Nanobody variants against a Bartonella DUF2853 family protein

A leucine on a helix near the target's N terminus is the landmark of this site, with all of CDR1, CDR2 and CDR3 gathered on or near it. The target is a DUF2853 family protein from Bartonella, and the binder is a nanobody (VHH). All structures and binding effects described here are computed predictions, and none has been measured in a laboratory.

Target sequence: MTNDLADIKLYDPNPDEAAIERLRHRLALVMKKQDASLVATSDPQELERVEKWVQDILGADEQSAKRSVLKVANMMSGDRRKSRMTFYYLIARQLNALHKI

Starting nanobody: EVQLVESGGGLVQPGRSLTLSCAASGSVNIYYIMGWYRQAPGKQRELVAAIGVLGTNYADSVKGRFTISRDNAKNSIYLQMNSLRPEDTALYYCARASRLEGYTIYWGQGTQVTVSS

In silico complex, binder last:
Amino acid sequence: MTNDLADIKLYDPNPDEAAIERLRHRLALVMKKQDASLVATSDPQELERVEKWVQDILGADEQSAKRSVLKVANMMSGDRRKSRMTFYYLIARQLNALHKI
Amino acid sequence: EVQLVESGGGLVQPGRSLTLSCAASGSVNIYYIMGWYRQAPGKQRELVAAIGVLGTNYADSVKGRFTISRDNAKNSIYLQMNSLRPEDTALYYCARASRLEGYTIYWGQGTQVTVSS
């Protein structure tokens, strides 16, 4: 089981492995940097970049994107190191938008 | 360390109801999934129901009859089992996901449910 799948399975009892692989491909350039593999949820500029991605890729309106990003940040608040793959996956899952990845 | 304590099993007649409870203690992330699995004699352990922040998942054989719920304040989950059938007879285990070594499932000791006329 890959680190991404194992991490996502902590939150999703039936993860969509095909969507995980599509998301991995979408995020490949971002994830080449080690620091870029994690999301800094205390950084408002980082959250705005995620919100833009949610609007552009998942088609959410601005308010839905903001709410979903904050919801997932809260869900992962117990994780000191917040995987970018898990963060984006959970947002898409929460919005019922895994098919749009 | 996580400890899981199940309760509520017993002997019941077909068509009756039973509620299982599981309390988790120790250092737990309330947002990680919890669930119920069952194992009948001679069979492999199978998922019955799981609950996470984003929803639930039920085995096909129990959909419409069983309902999982969670009380985050008590760090507990429940399984309401309605319209019980003899084939629901099994040892029912509470389970909880953990980040230990990437992904680990903590298991309770199990509570026996026997459905017999």

Numbering is sequential along each chain, with no antibody scheme, and residues belong to the binder unless marked as the target's. The landmark, target L10, initially meets Y32 and I33 of CDR1 and A97, R99 and Y103 of CDR3. In CDR2, L54 lies against target M75, R93 and Q94, and N57 against target P13. Each candidate is made from and compared with the template, meaning the best design so far.

1. N29→L, in CDR1, sharply reduces predicted binding. The asparagine only grazes target Y11, G78 and D79, yet the leucine variant cannot be placed reliably on the target. Such light contacts do not explain so large a loss. The starting design remains the template.

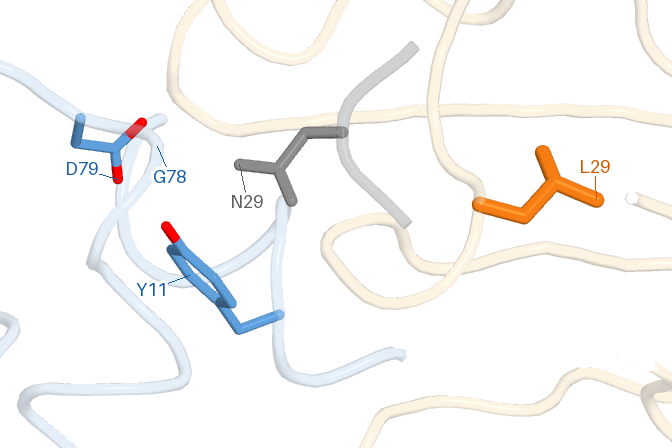
N29→L laid onto the template's pose near target Y11, G78 and D79, with the old side chain gray, the new one orange and target residues blue. The close-ups each come from a single predicted structure, whose polar contacts are dashed; the description keeps to bonds found in a majority of the models.

2. With R99→I in CDR3, predicted affinity falls steeply. The arginine forms salt bridges with target D7 and D79 and rests against target L10, while the variant has no dependable binding mode. Isoleucine is short and uncharged, so the likely cause is that it cannot pair with either aspartate. R99 stays.

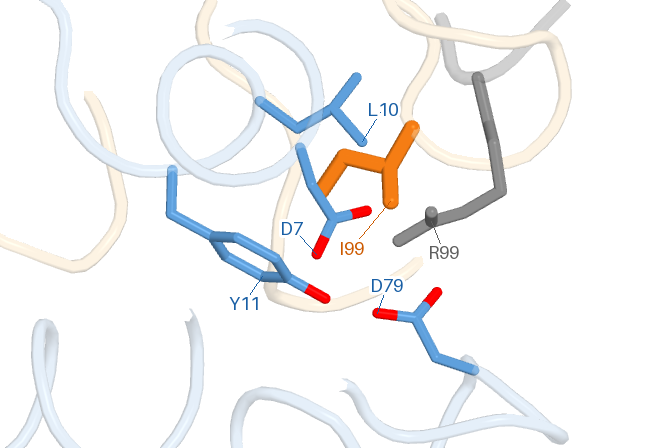
R99→I superimposed on the template's pose, with target D7, L10, Y11 and D79.

3. Y31→N/L54→I is expected to help. In CDR1, Y31 touches target Y11 and M75 and hydrogen-bonds to target N74; N31 stays against target M75 and bonds to its backbone instead. In CDR2, I54 keeps the leucine's contacts with target M75, R93 and Q94 and adds target D12. N29 also settles against target G78. This comparison alone cannot divide the credit, and both changes enter the template.

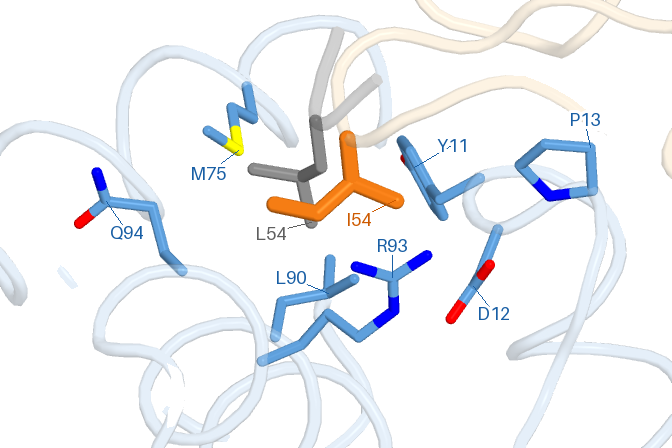
L54→I among target D12, M75, L90, R93 and Q94.

4. A50→Y/A97→V is expected to hurt badly. A50 in CDR2 just reaches target P13, and A97 in CDR3 just reaches target L10. Enlarging both gives no credible complex, perhaps because at least one has little room to grow. The template keeps both alanines.

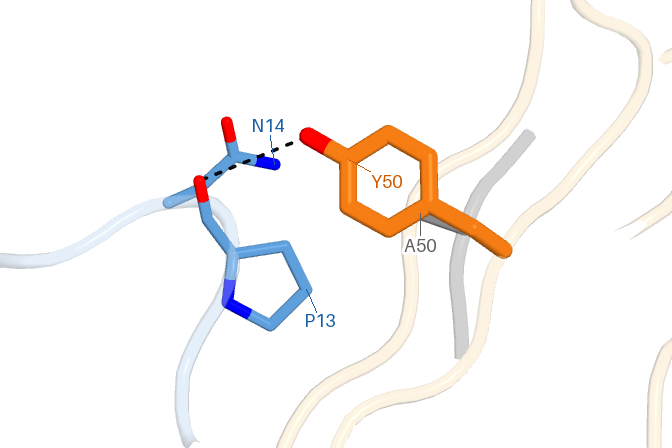
A50→Y beside target P13 and N14.

5. Predicted affinity falls with N31→Y. The tyrosine still lies on target M75, but trades the hydrogen bond to that backbone for one to target N74, and N29 loses its packing against target G78. In this template the small amide seems to seat CDR1 better, which suggests that it contributes to the gain in candidate 3. N31 is retained.

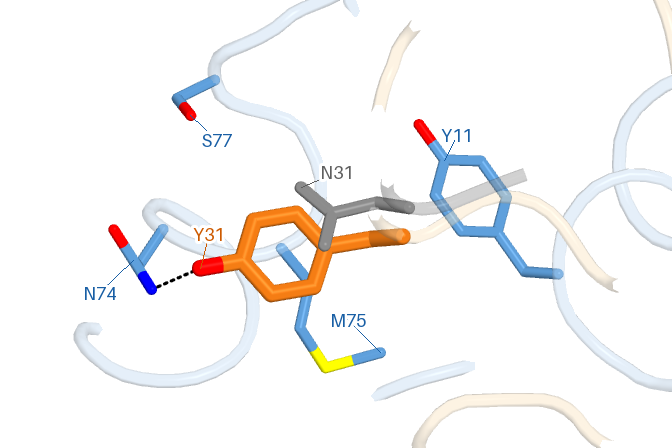
N31→Y with target Y11, N74, M75 and S77.

6. For Y32→V/I54→F, predicted binding is greatly reduced. Y32 covers target L10, Y11 and D79 and hydrogen-bonds to the last, while I54 fits against target D12, M75, R93 and Q94. The variant's placement is uncertain. Valine lacks the tyrosine's reach and hydroxyl, and a rigid phenyl ring may fit poorly at 54, so either could be responsible. Neither is kept.

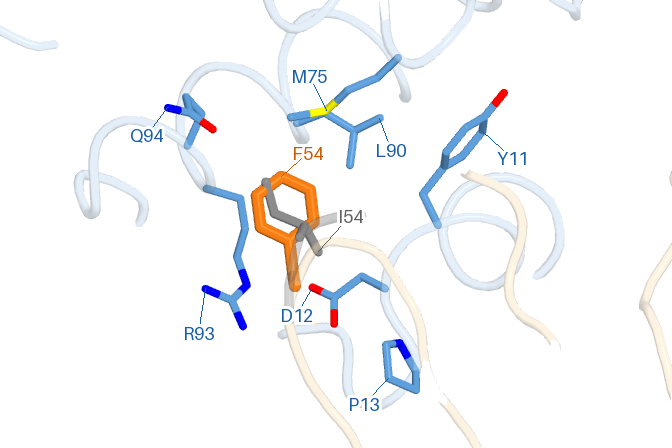
I54→F surrounded by target D12, M75, L90, R93 and Q94.

7. Y32→L lowers predicted affinity. Leucine preserves the packing against target L10 and Y11 but gives up both the contact and the hydrogen bond with target D79. An aliphatic side chain apparently does only the nonpolar part of the tyrosine's job, so Y32 stays.

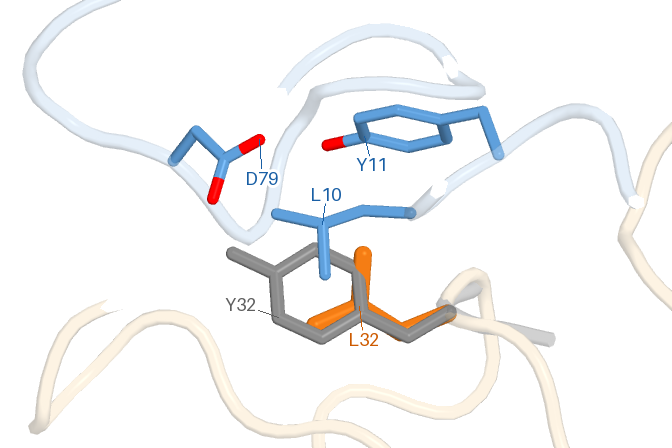
Y32→L next to target L10, Y11 and D79.

8. Y32→R/S98→H/Y103→H brings a large drop in predicted binding. Besides replacing Y32, it alters CDR3, where S98 brushes target L10 and Y103 lies along target A6, K9 and L10. No trustworthy complex emerges. Swapping both tyrosines around target L10 for more polar residues plausibly weakens its enclosure, though the changes cannot be judged separately. The template stands.

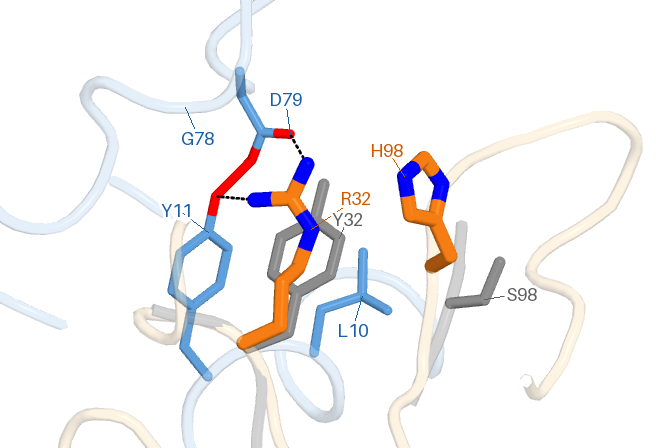
Y32→R and S98→H with target L10, Y11, G78 and D79.

9. Predicted affinity falls sharply with A50→F/A97→L. As in candidate 4, larger residues replace the alanines that skim target P13 and L10, and the nanobody finds no well-defined position. Crowding is again a reasonable guess, but the pair does not show where it would arise. Both changes are dropped.

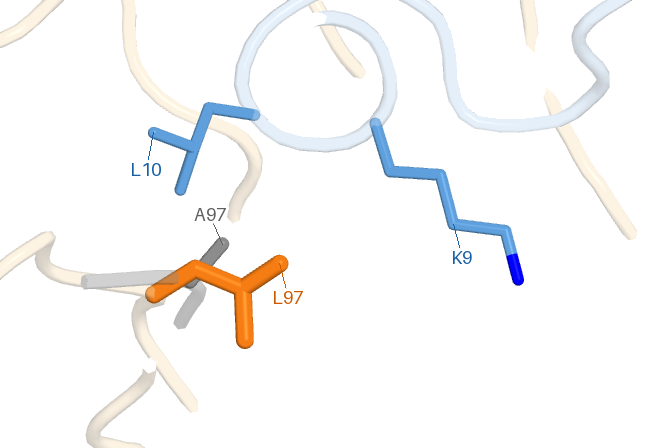
A97→L near target K9 and L10.

10. N57→L/A97→Y is expected to hurt. In CDR2, leucine keeps the asparagine's packing against target P13 and N14 but cannot make its hydrogen bond to the backbone of target P13, which may account for some of the loss. Y97 makes only glancing contact with target K9 and L10. Since the modelled complex survives so large a residue at 97, position 50 becomes the likelier source of trouble in candidates 4 and 9. The template is unchanged.

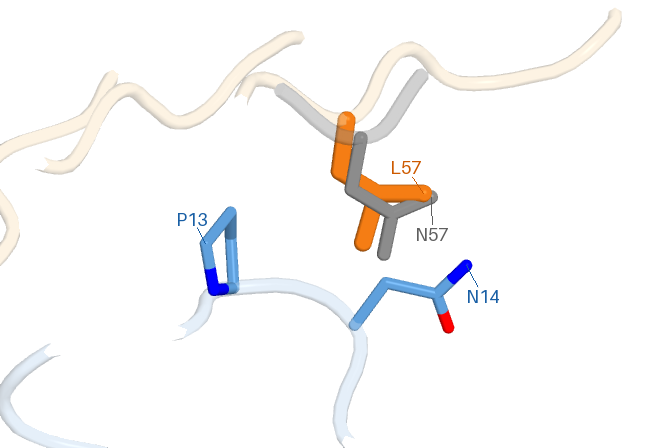
N57→L alongside target P13 and N14.

11. With N31→Y/V53→G/S98→V, predicted affinity rises. Y31 again meets target Y11 and M75 and bonds to target N74, while V98 touches target L10 as lightly as serine does. In CDR2, the valine's contact with target M75 goes, and the backbones of G53 and I54 both hydrogen-bond to the backbone of target Y11. N29 gains a bond to the backbone of target M75, and I33 reaches target D12. Because N31→Y alone is unfavorable in candidate 5, the gain probably depends on the other changes. Glycine may let CDR2 approach more closely, but its effect is not isolated. All three pass into the template.

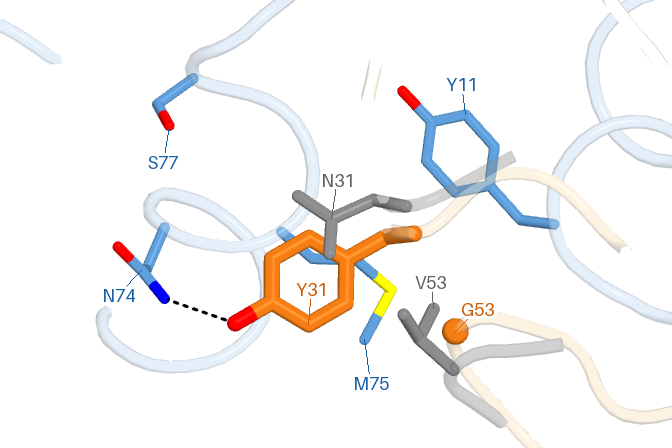
N31→Y and V53→G with target Y11, N74, M75 and S77.

12. Predicted binding is improved by I54→L. Both isomers touch target D12 and R93, but leucine reaches target M75 and L90 in place of target Q94. L47, in the framework, and A50 now press on target P13, and A97 on target L10. This closer nonpolar fit seems to outweigh the losses: the backbone bond from position 54 to target Y11, the bonds from N29 to target Y11 and M75, and the packing of Y32 against target D79. This candidate becomes the template.

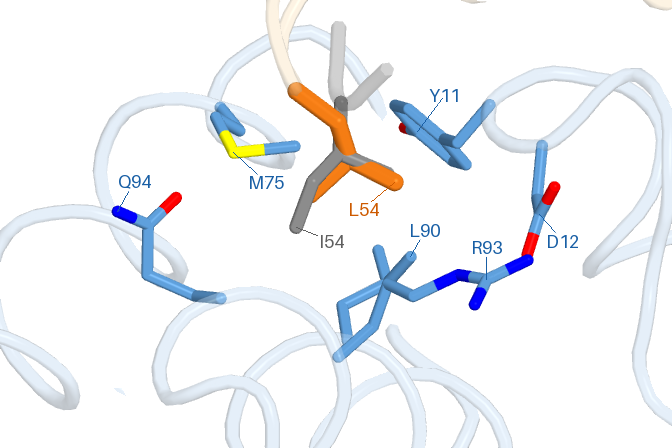
I54→L amid target Y11, D12, M75, L90, R93 and Q94.

13. Y31→N leaves predicted binding essentially unchanged. Asparagine gives up target Y11 and the hydrogen bond to target N74, but stays on target M75 and bonds to its backbone. The exchange comes out even here, unlike in candidate 5, so the preference at 31 appears to depend on the rest of the binder. The template keeps Y31.

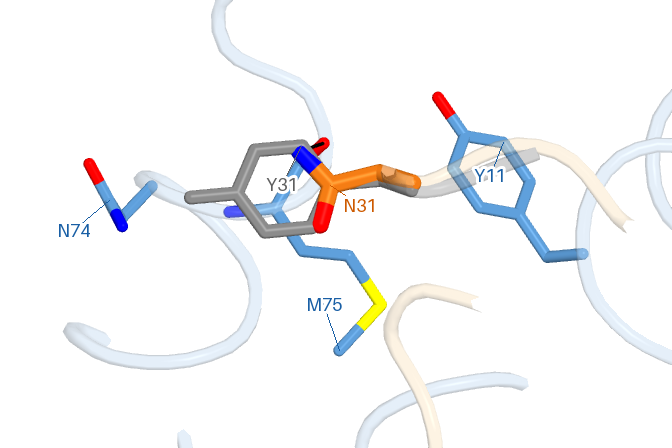
Y31→N beside target Y11, N74 and M75.

14. I33→W/G53→I/R99→N is expected to hurt severely. W33 keeps the backbone pairing with target L10, adds packing there and bonds to the backbone of target K9, and I53 leans on target M75. However, N99 loses the salt bridges to target D7 and D79, L47 leaves target P13, and L54 leaves target D12 and L90. The lost charge is a strong suspect, although added bulk may also shift the binder. None of the changes is adopted.

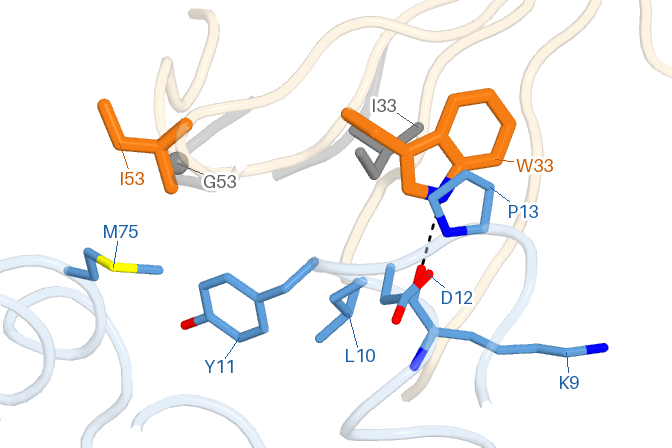
I33→W and G53→I with target K9, L10, Y11, D12, P13 and M75.

15. L54→K/A97→V makes predicted binding far weaker. L54 sits among target D12, M75, L90 and R93, and A97 rests on target L10; with both replaced, no reliable arrangement is found. Lysine would bring a positive charge into a partly nonpolar patch beside target R93, though the valine may contribute too. L54 and A97 remain.

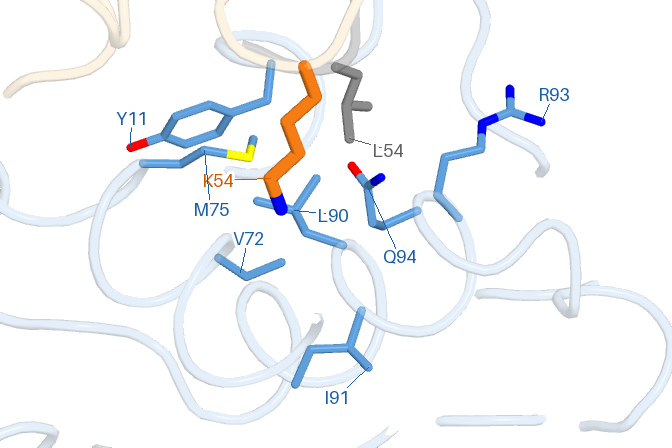
L54→K overlaid on the template's pose, near target M75, L90, I91 and R93.

16. Predicted affinity falls a long way with R99→N. Asparagine still touches target L10, but the salt bridges to target D7 and D79 disappear, and Y103 loses target M1. New hydrogen bonds from N29 to target Y11 and M75, and packing of Y32 against target D79, do not compensate. Together with candidate 2, this points to a need for arginine's charge and reach, and it could explain much of the loss in candidate 14. R99 is kept.

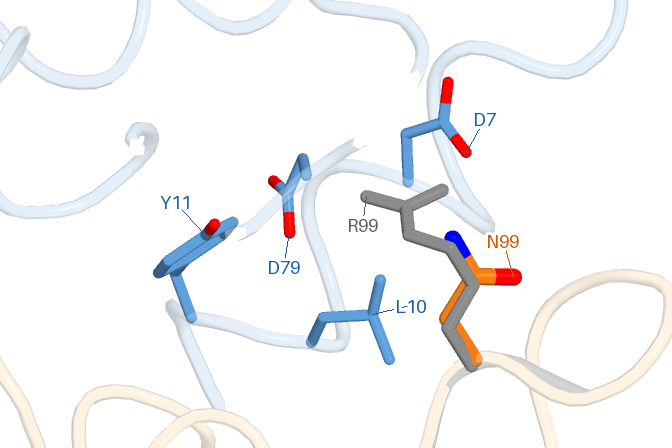
R99→N with target D7, L10, Y11 and D79.

17. N29→F/Y103→E reduces predicted binding. F29 lies against target M75 and G78, where asparagine only skims the glycine. E103 has no steady partner, whereas the tyrosine covers target M1, A6, K9 and L10, and losing that cover is the likelier cause. The ring accommodated at 29 also argues against simple bulk as the problem in candidate 1. Neither change is carried forward.

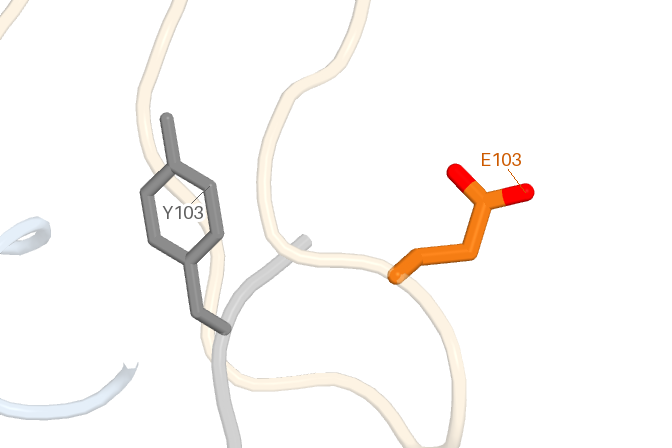
Y103→E with the old binder laid onto the new pose and no target residue close enough to draw.

18. G102→F, in CDR3, causes a steep fall in predicted affinity. Glycine lightly touches target L10, and phenylalanine finds no consistent contact. N29 gains hydrogen bonds to target Y11, M75 and D79, but L47 and A50 come away from target P13, and A97 from target L10. Glycine may permit a loop shape that seats the whole binder, and it stays in the template.

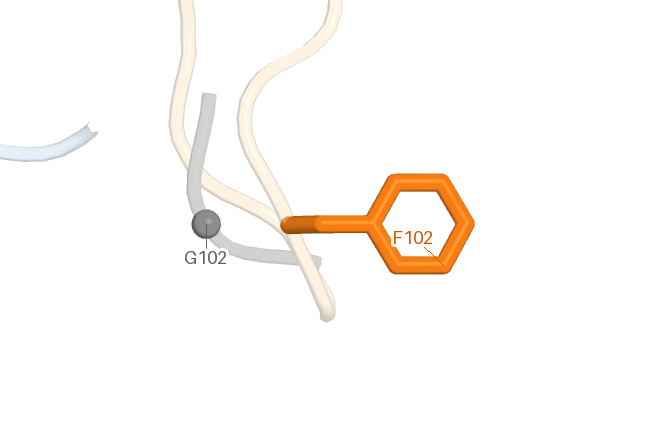
G102→F, with no target residue near enough to be shown.

19. With L54→G/V98→S, predicted binding is much reduced. Glycine removes the side chain that meets target D12, M75, L90 and R93, and the variant has no convincing docked position. V98 only brushes target L10, so the missing leucine is the more probable cause, although serine could also affect the shape of CDR3. The template stays as it is.

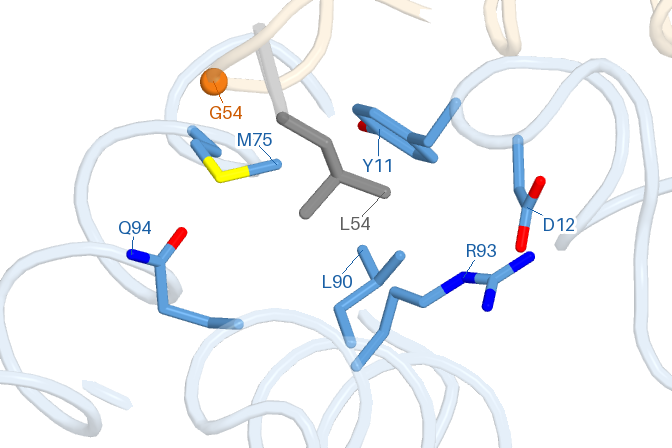
L54→G placed on the template's pose, with target D12, M75, L90, R93 and Q94.

The best design overall is candidate 12, which differs from the start by V53→G/S98→V. Its predicted binding is far better than that of the start, and its interface is modelled with confidence.

Final nanobody: EVQLVESGGGLVQPGRSLTLSCAASGSVNIYYIMGWYRQAPGKQRELVAAIGGLGTNYADSVKGRFTISRDNAKNSIYLQMNSLRPEDTALYYCARAVRLEGYTIYWGQGTQVTVSS

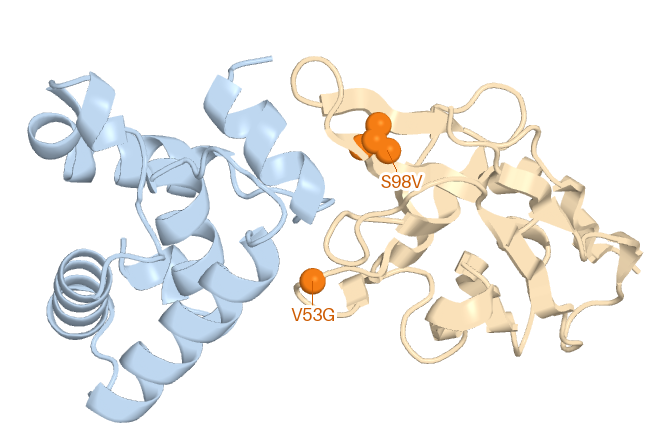
The whole final complex, with the target pale blue, the binder pale orange and the side chains that differ from the start as orange spheres.

The predictions favor a binder that encloses target L10 and satisfies the aspartates beside it. That means arginine at 99 to bridge target D7 and D79, tyrosine at 32 to combine nonpolar packing with a hydrogen bond, and probably tyrosine at 103 to cover the target's first helix. I33 adds backbone pairing with target L10. On the patch around target M75 and L90, leucine at 54 is preferred to isoleucine, while L47, A50 and N57 gather on target P13.

The predictions also favor glycine at 102 and asparagine at 29. Glycine at 53 and valine at 98 are favored as a pair, with their separate shares unknown, and alongside them position 31 accepts either tyrosine or asparagine. The clearest things to avoid are a shorter, neutral residue at 99, leucine at 29 or 32, and phenylalanine at 102. Combined changes also warn against aromatic rings at 50, larger residues at 97, and phenylalanine, lysine or glycine at 54.